# Fitting a minibinder to a helical site on a bacterial deaminase-reductase domain protein

A surface that mixes leucines and alanine with serine, glutamines and acidic groups poses a chemical problem: a binder must cover the nonpolar parts while leaving the polar ones with partners or access to water. The target here, a bifunctional deaminase-reductase C-terminal domain-containing protein from Micrococcales bacteria, presented such a surface to a 93-residue minibinder. All structures and binding outcomes described here were computed rather than measured.

Target sequence: MSPAPITAAGSDVELSDGQLLDAYAWPPEQPDERPRFRFNFVASVDGAASWKGRSGALGDDADRRVFALLRSTADVILVGAGTVRSEGYAGELLPLQTQSLRTAQGYPPHPGVAVVSGSLDLDPRSDFFTAAPVRPLVITAAAASSARRAALERVADVAVAGARTVEPELAAQVLAERGYKRVLCEGGPQLFATFQSAGLVDELCLTLSPAFAPGTAGRITSGTLEAPLQPLLLHHVLRSQDTLLLRYTAGNSRPR

Starting binder sequence: GEEEAEEIVSAVLVAEEVRRRRSEGAGAGPGSRAAGEAAFVRFHAELIRQARKKNPRITKELVAAAMQRRIPTSTPPEAAVLRRLIPLVRAQD

Predicted complex (target, then binder):
Amino acid sequence: MSPAPITAAGSDVELSDGQLLDAYAWPPEQPDERPRFRFNFVASVDGAASWKGRSGALGDDADRRVFALLRSTADVILVGAGTVRSEGYAGELLPLQTQSLRTAQGYPPHPGVAVVSGSLDLDPRSDFFTAAPVRPLVITAAAASSARRAALERVADVAVAGARTVEPELAAQVLAERGYKRVLCEGGPQLFATFQSAGLVDELCLTLSPAFAPGTAGRITSGTLEAPLQPLLLHHVLRSQDTLLLRYTAGNSRPR
Amino acid sequence: GEEEAEEIVSAVLVAEEVRRRRSEGAGAGPGSRAAGEAAFVRFHAELIRQARKKNPRITKELVAAAMQRRIPTSTPPEAAVLRRLIPLVRAQD
Repeated sequence: MSPAPITAAGSDVELSDGQLLDAYAWPPEQPDERPRFRFNFVASVDGAASWKGRSGALGDDADRRVFALLRSTADVILVGAGTVRSEGYAGELLPLQTQSLRTAQGYPPHPGVAVVSGSLDLDPRSDFFTAAPVRPLVITAAAASSARRAALERVADVAVAGARTVEPELAAQVLAERGYKRVLCEGGPQLFATFQSAGLVDELCLTLSPAFAPGTAGRITSGTLEAPLQPLLLHHVLRSQDTLLLRYTAGNSRPR
Repeated sequence: GEEEAEEIVSAVLVAEEVRRRRSEGAGAGPGSRAAGEAAFVRFHAELIRQARKKNPRITKELVAAAMQRRIPTSTPPEAAVLRRLIPLVRAQD
């Protein structure tokens, strides 16, 4: 199956995977810099994050192509426990083609995987844990059940990043201590809101699905009223037929 | 089938091009590039074996044939990788 053609908006010239990797390149790493958090979502043009309860129903082949390329460059995939449960994350997340792209770039074939769960409502017997090619990291709060923690410690590394809830700045420290600097965040909306309210969303890669999705579907974030408006800078606009693939960076003119 | 075998070969060649671009950008010498090529070949032989286990309709014969068909239109470095992979794929169970 031929890959879905992707161009820069306003051009008819198809971009290769190498050119797309350049478009999504991470900034050069600096010593002592905190991890960089790149969030990736799909939404309908009218702002829905799912269709009939499924986020995957909004994506197309171009979205899936970029998603694979994003996974090919990350040190760790960060995801909320709700998304692990609802999307059925398996232990081996990457298809062979993505593992191949990773090794071609000098990375291990699999990234780390980190799940955020304040309650530790995760099944340690699930394939996510038992079939993982890299031992997963669970980031939790000190108040979480000690029994659930003990069960998960058999199949994962468990780290505490807050007293009652997971605090995003402490989670960033946990990730930094493990050498995870390029963090791809795959949702969900609560994880996004938590990091956004702490000023820790560095990038948003957003696929705009060319559809209206009427109904009660939530947004890509479940923000609080206390979060200020955060401006973004447009890095690029890519196109595949009627689908737009956007990359935004945080509106901050100072180096990180 | 044949389509899946062609997709595997295309993915290998995309990965080889990316690997070469990064190796040349880093200023790696000929000895280091030869070691990197060997590691790439070994890794992709194993990935092909894993793909065939997951989908038995992808046979070693189909993958080897797809690689052979791509050699005439490949760059010399790409063709070298394919020529090294073909015997490894044919030797698989």

In the starting model, binder helix 1 ran across two helical stretches of the target, Asp17 to Asp22 and Leu96 to Gln105. Binder helix 2 met the second stretch and the target's loop residues Glu92 and Pro109. Each round altered the working design, meaning the best design so far, and was judged against it.

## Along the two binder helices

In round 1, Val14→Tyr was computed to be strongly unfavorable. The valine, on helix 1, had rested against target Asp17, and with tyrosine the binder could not be placed reliably. The aromatic ring was probably too large for the space.

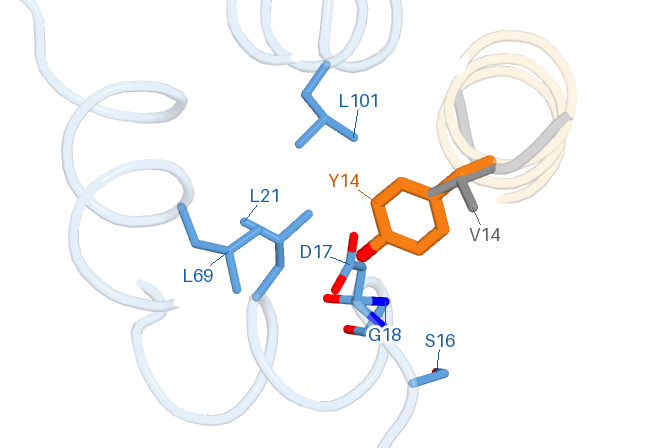
Val14→Tyr overlaid on the earlier pose, with the old side chain in gray, the new one in orange and target residues, including Asp17, Leu21 and Leu101, in blue. Here and below, any dashes link polar atoms that lie close in one sampled model; a bond that most other predictions lack is treated as absent in the text.

Round 2 tried Ala35→Glu, which was computed to be neutral and was not kept. Neither side chain at this helix 2 position made lasting contact with the target, which may be why the added charge mattered little.

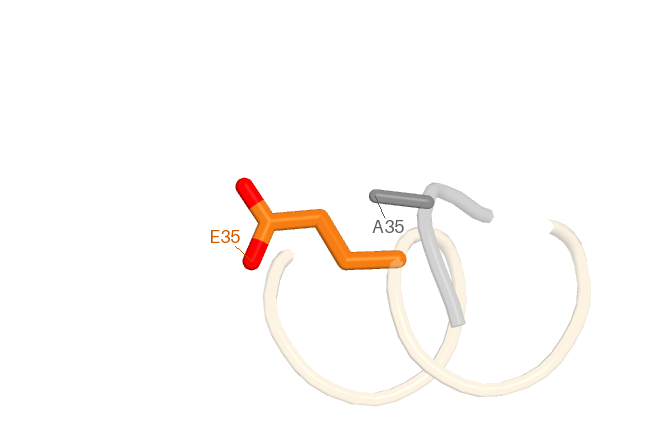
Ala35→Glu, with no target residue near enough to be drawn.

Ala15→Thr, in round 3, was computed to be highly unfavorable. The alanine's methyl group on helix 1 had sat against target Ser100, whereas the variant had no dependable binding mode. The helices may approach too closely here to admit a branched side chain.

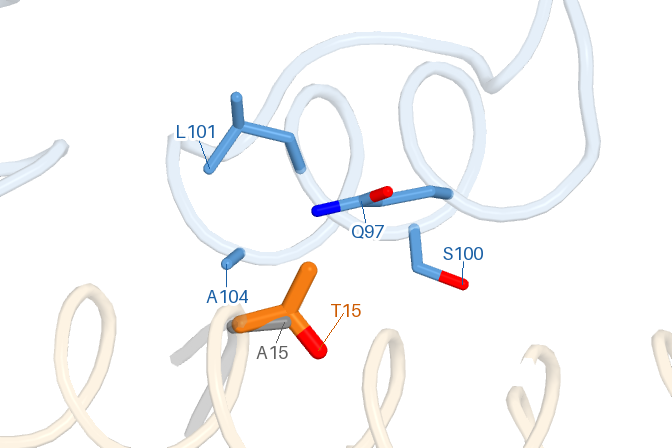
Ala15→Thr beside target Gln97, Ser100, Leu101 and Ala104.

The computed effect of Leu47→Val in round 4 was strongly unfavorable. From helix 2, the leucine had reached target Leu96, Gln99 and Ser100, and without it the arrangement of the complex became uncertain. Valine is also nonpolar but shorter, which suggests that reach and shape mattered.

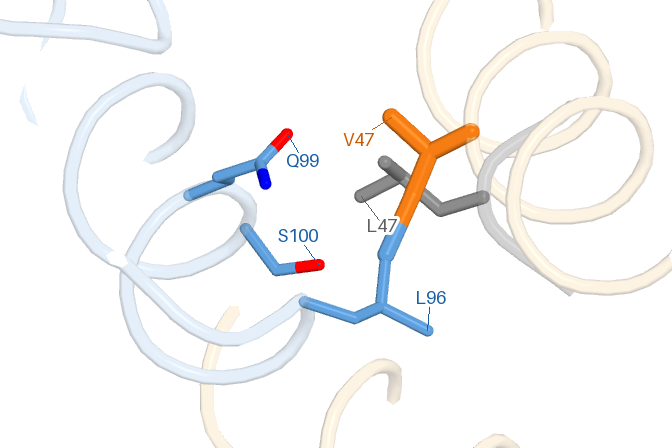
Leu47→Val with target Leu96, Gln99 and Ser100.

Round 5 combined Val14→Lys + Val18→Met, a pair computed to be very unfavorable. Binder Val14 had touched target Asp17, while binder Val18 had nestled among target Leu21, Ala104 and Gln105. Lysine might in principle pair with the aspartate, yet no convincing complex emerged. Either longer side chain could have crowded helix 1 away.

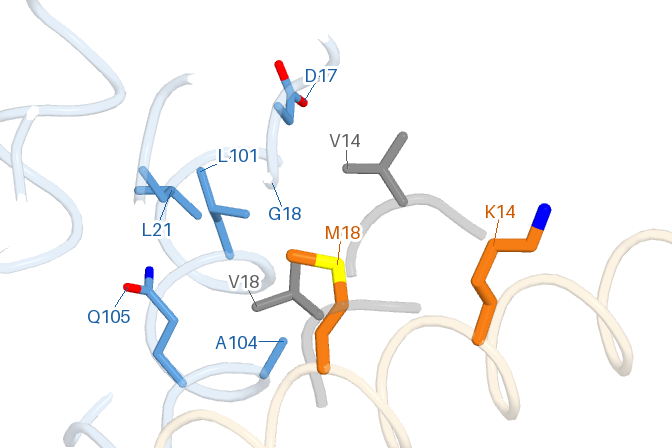
Val14→Lys + Val18→Met near target Asp17, Leu21, Ala104 and Gln105.

In round 6, Val18→Glu + Leu47→Phe was computed to be strongly unfavorable, so the starting sequence remained the working design. The old side chains had met target Leu21 and Leu96, respectively, among other residues, and the variant found no reliable position. A partly buried charge or an oversized ring could each explain this.

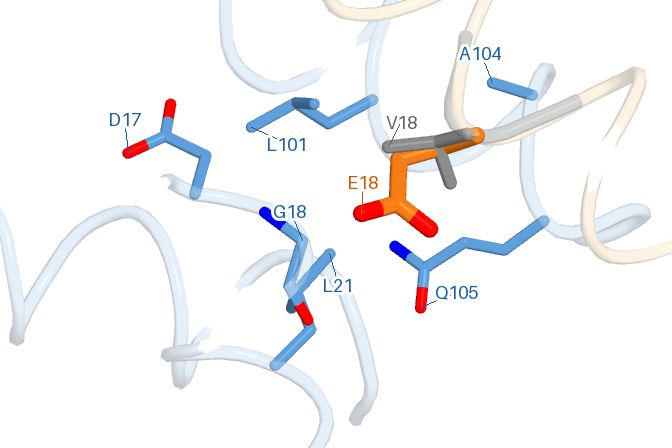
Val18→Glu overlaid on the earlier pose, near target Asp17, Leu21, Ala104 and Gln105.

## Helix 2 and the polar contacts

Round 7 made the single change Phe43→Ala, which was computed to be strongly favorable and entered the working design. The phenylalanine on helix 2 had lain against target Gln99, Thr103 and Pro109, whereas alanine only grazed Thr103.

Elsewhere, binder Ile8 now met target Leu96, binder Phe40 met target Ala104, and binder Leu47 reached target Pro109. In exchange, binder Val18 lost target Ala104 and Gln105, and binder Arg22 lost its hydrogen bond to the Gln105 backbone. The ring had plausibly propped the surfaces apart: a side chain can touch the target extensively and still hinder the overall fit.

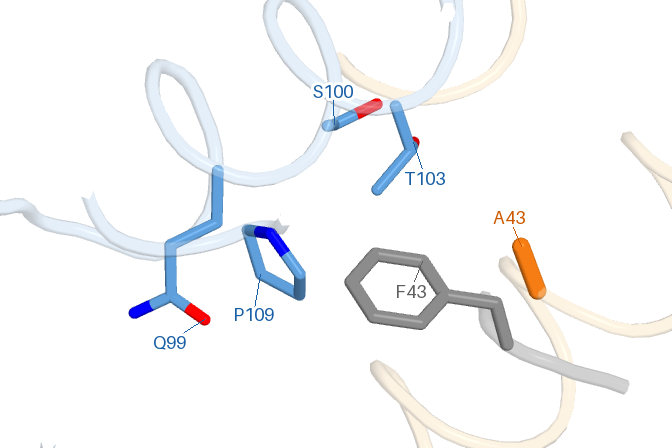
Phe43→Ala facing target Gln99, Ser100, Thr103 and Pro109.

Ala39→Asp + Lys54→Asn, both on helix 2, was computed to be unfavorable in round 8 and was dropped. Position 39 had no stable target contact in either form. Binder Lys54 had formed a salt bridge with target Glu92, which the shorter, neutral asparagine hardly reached. Losing that charge pair is the likeliest cause, although it was not tested alone and other contacts also shifted.

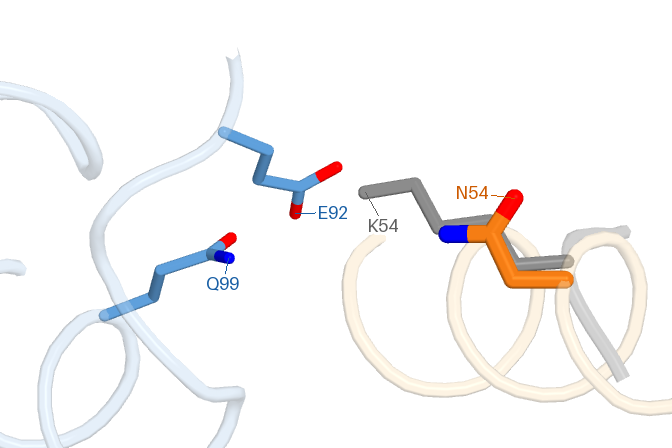
Lys54→Asn with target Glu92 and Gln99.

For round 9, Arg21→Leu + His44→Trp gave a strongly unfavorable prediction. Binder Arg21, on helix 1, had lain along target Gly18 and Gln19 and formed a salt bridge with Asp22. Binder His44, on helix 2, had hydrogen-bonded to target Ser100. The variant could not be docked with confidence, perhaps because of lost polar pairing, tryptophan's bulk, or both.

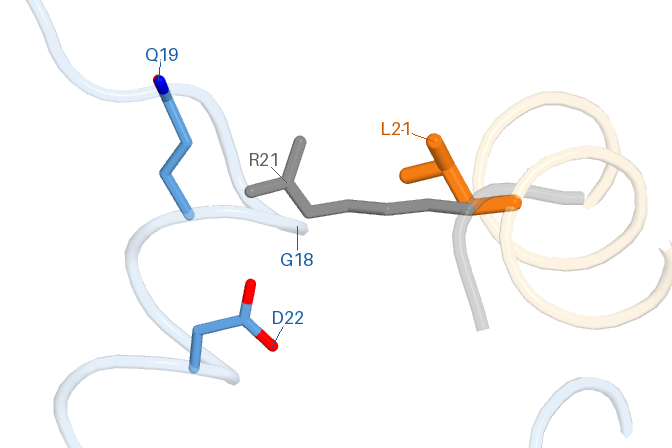
Arg21→Leu beside target Gly18, Gln19 and Asp22.

## The contact face of helix 1

Round 10 paired Ala15→Val + Arg21→Tyr and was computed to be highly unfavorable. Binder Ala15 had fitted against target Ser100 and Leu101, and binder Arg21 had paired with target Asp22. No well-defined complex remained. Valine branches like the threonine tried earlier, and tyrosine cannot form a salt bridge, so either change may have been responsible.

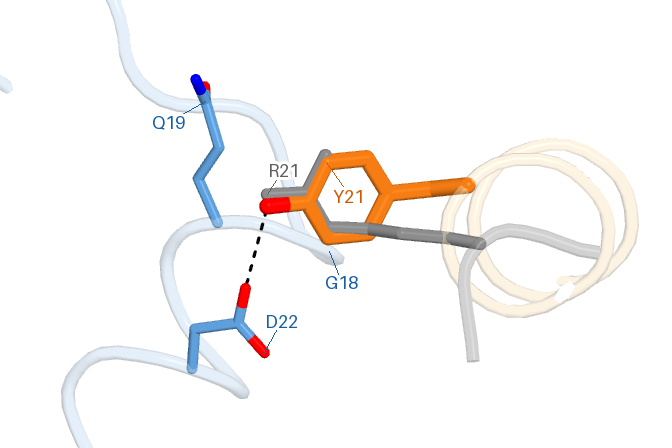
Arg21→Tyr beside target Gly18, Gln19 and Asp22.

In round 11, Ala11→Ile was computed to be favorable and was carried forward. Alanine had contacted only target Gln97, while isoleucine also reached Leu96, probably shielding more nonpolar surface from water. On helix 2, binder Ala43 settled against target Thr103, and binder Leu47 let go of target Pro109.

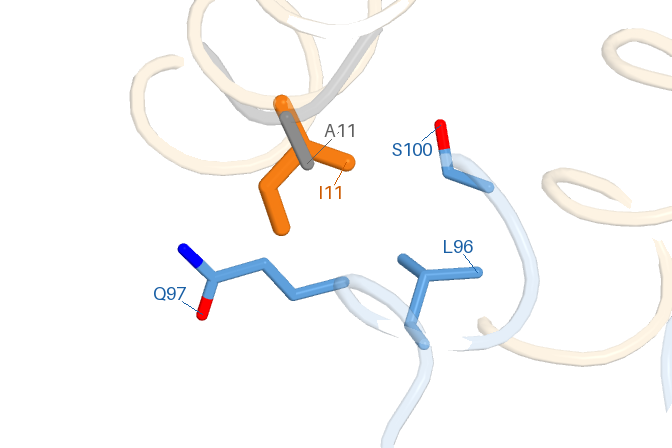
Ala11→Ile with target Leu96, Gln97 and Ser100.

Ile11→Ser followed in round 12 and was computed to be unfavorable, so isoleucine stayed. The small, polar serine kept the contact with target Gln97 but lost Leu96. This supported the idea that position 11 earned its gain by covering that leucine.

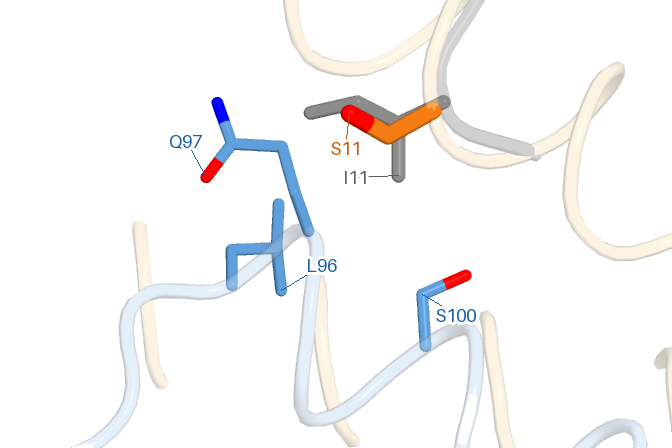
Ile11→Ser with target Leu96, Gln97 and Ser100.

## Around target Ala104 and Leu96

Round 13 introduced Arg19→Met + Ser32→Glu, which was computed to be favorable, and both changes joined the working design. On helix 1, methionine lay against target Ala104 just as arginine had, while position 32 on helix 2 had no persistent target contact before or after. An uncharged chain may suit the alanine's methyl group better, but the contacts did not explain the gain or show which change supplied it.

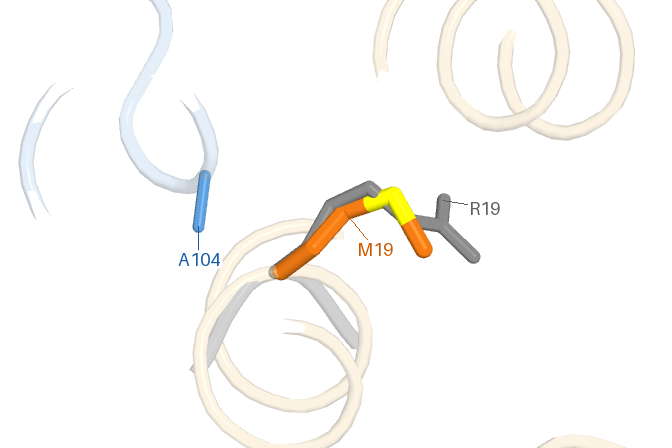
Arg19→Met next to target Ala104.

Ala51→Tyr, in round 14, was computed to make little difference and was left out. The alanine on helix 2 had only brushed target Leu96, and tyrosine made fuller contact. Meanwhile, binder Leu47 lost Leu96 and gained target Pro109, so the ring seems to have taken over an existing contact with no net benefit.

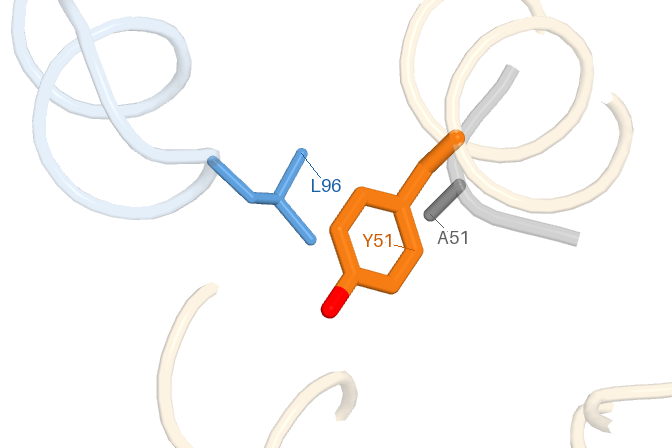
Ala51→Tyr next to target Leu96.

The round 15 pair, Val18→Thr + Phe40→Tyr, was computed to be strongly unfavorable. Binder Val18 had touched target Leu21 and Ala104, but threonine met Asp17 and Leu101 instead. Either ring at binder position 40 lay against target Ala104. Among other shifts, binder Val14 lost target Asp17, and binder Arg21 lost target Gly18 and Gln19. A polar group at position 18 may have displaced helix 1, though the tyrosine could also have contributed.

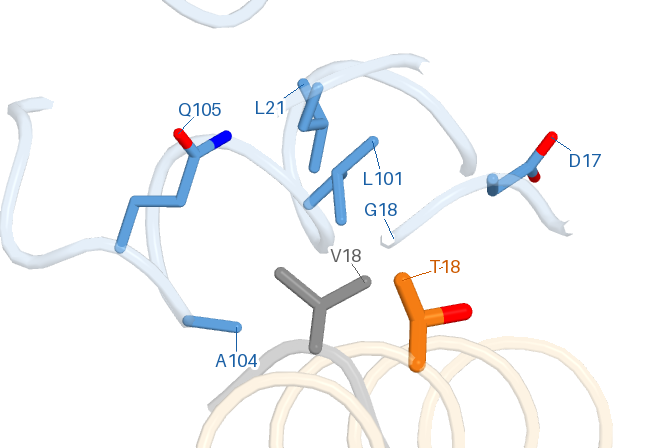
Val18→Thr among target Asp17, Leu21, Leu101 and Ala104.

In round 16, Leu47→Glu was computed to be very unfavorable. Leucine had spanned target Leu96, Gln99 and Ser100, and glutamate left the binder without a trustworthy placement. Burying a carboxylate there is probably costly. Together with the valine result, this suggested a need for both nonpolar character and leucine's shape.

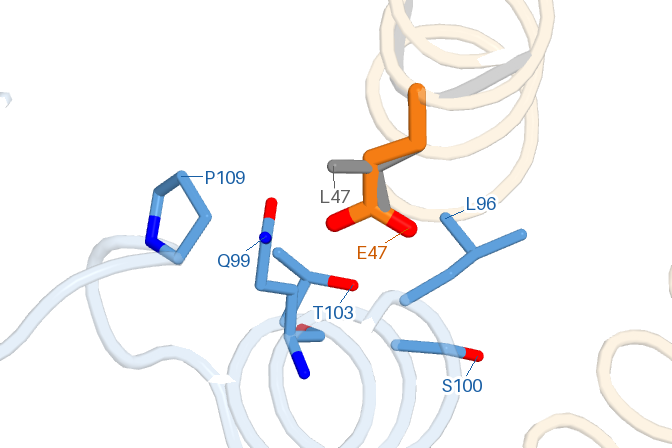
Leu47→Glu overlaid on the earlier pose, with target Leu96, Gln99, Ser100, Thr103 and Pro109.

## The whole interface

The best design was that of round 13, carrying Ala11→Ile + Arg19→Met + Ser32→Glu + Phe43→Ala. It was computed to be far more favorable than the start, and its interface was modelled with confidence.

Final binder sequence: GEEEAEEIVSIVLVAEEVMRRRSEGAGAGPGERAAGEAAFVRAHAELIRQARKKNPRITKELVAAAMQRRIPTSTPPEAAVLRRLIPLVRAQD

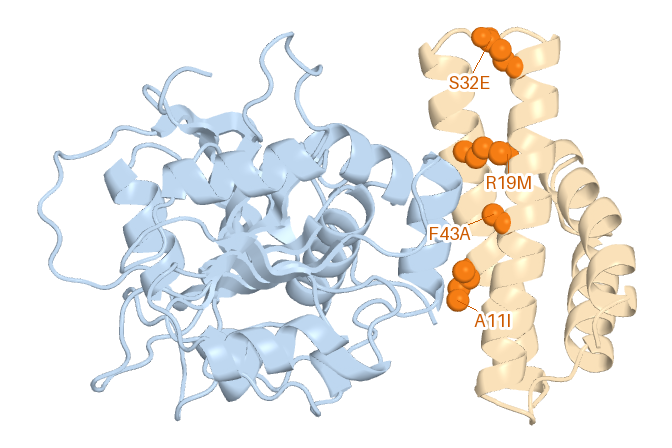
The final complex, with the target in pale blue, the binder in pale orange and the side chains that differ from the start as orange spheres.

On binder helix 1, the predictions favor a closely fitted nonpolar face: Ile8 and Ile11 over target Leu96, compact valines at 14 and 18, and alanine at 15 against target Ser100. Binder Met19, beside target Ala104, is favored in combination with binder Glu32. On helix 2, they favor a small residue at 43 and leucine at 47, with Phe40 covering target Ala104.

Polar pairs complete the modelled interface: binder Arg21 with target Asp22, binder Arg22 with the target Gln105 backbone, binder His44 with target Ser100, and binder Lys54 with target Glu92. These appear worth keeping, although none was tested alone.

The predictions argue against large side chains at binder positions 14 and 43, branching at 15, serine at 11, and a shorter or charged residue at 47. Paired changes also cast doubt on polar groups at 18. Overall, they favor matching each side chain's size to its space, with more nonpolar reach toward target Leu96 and less bulk opposite target Thr103.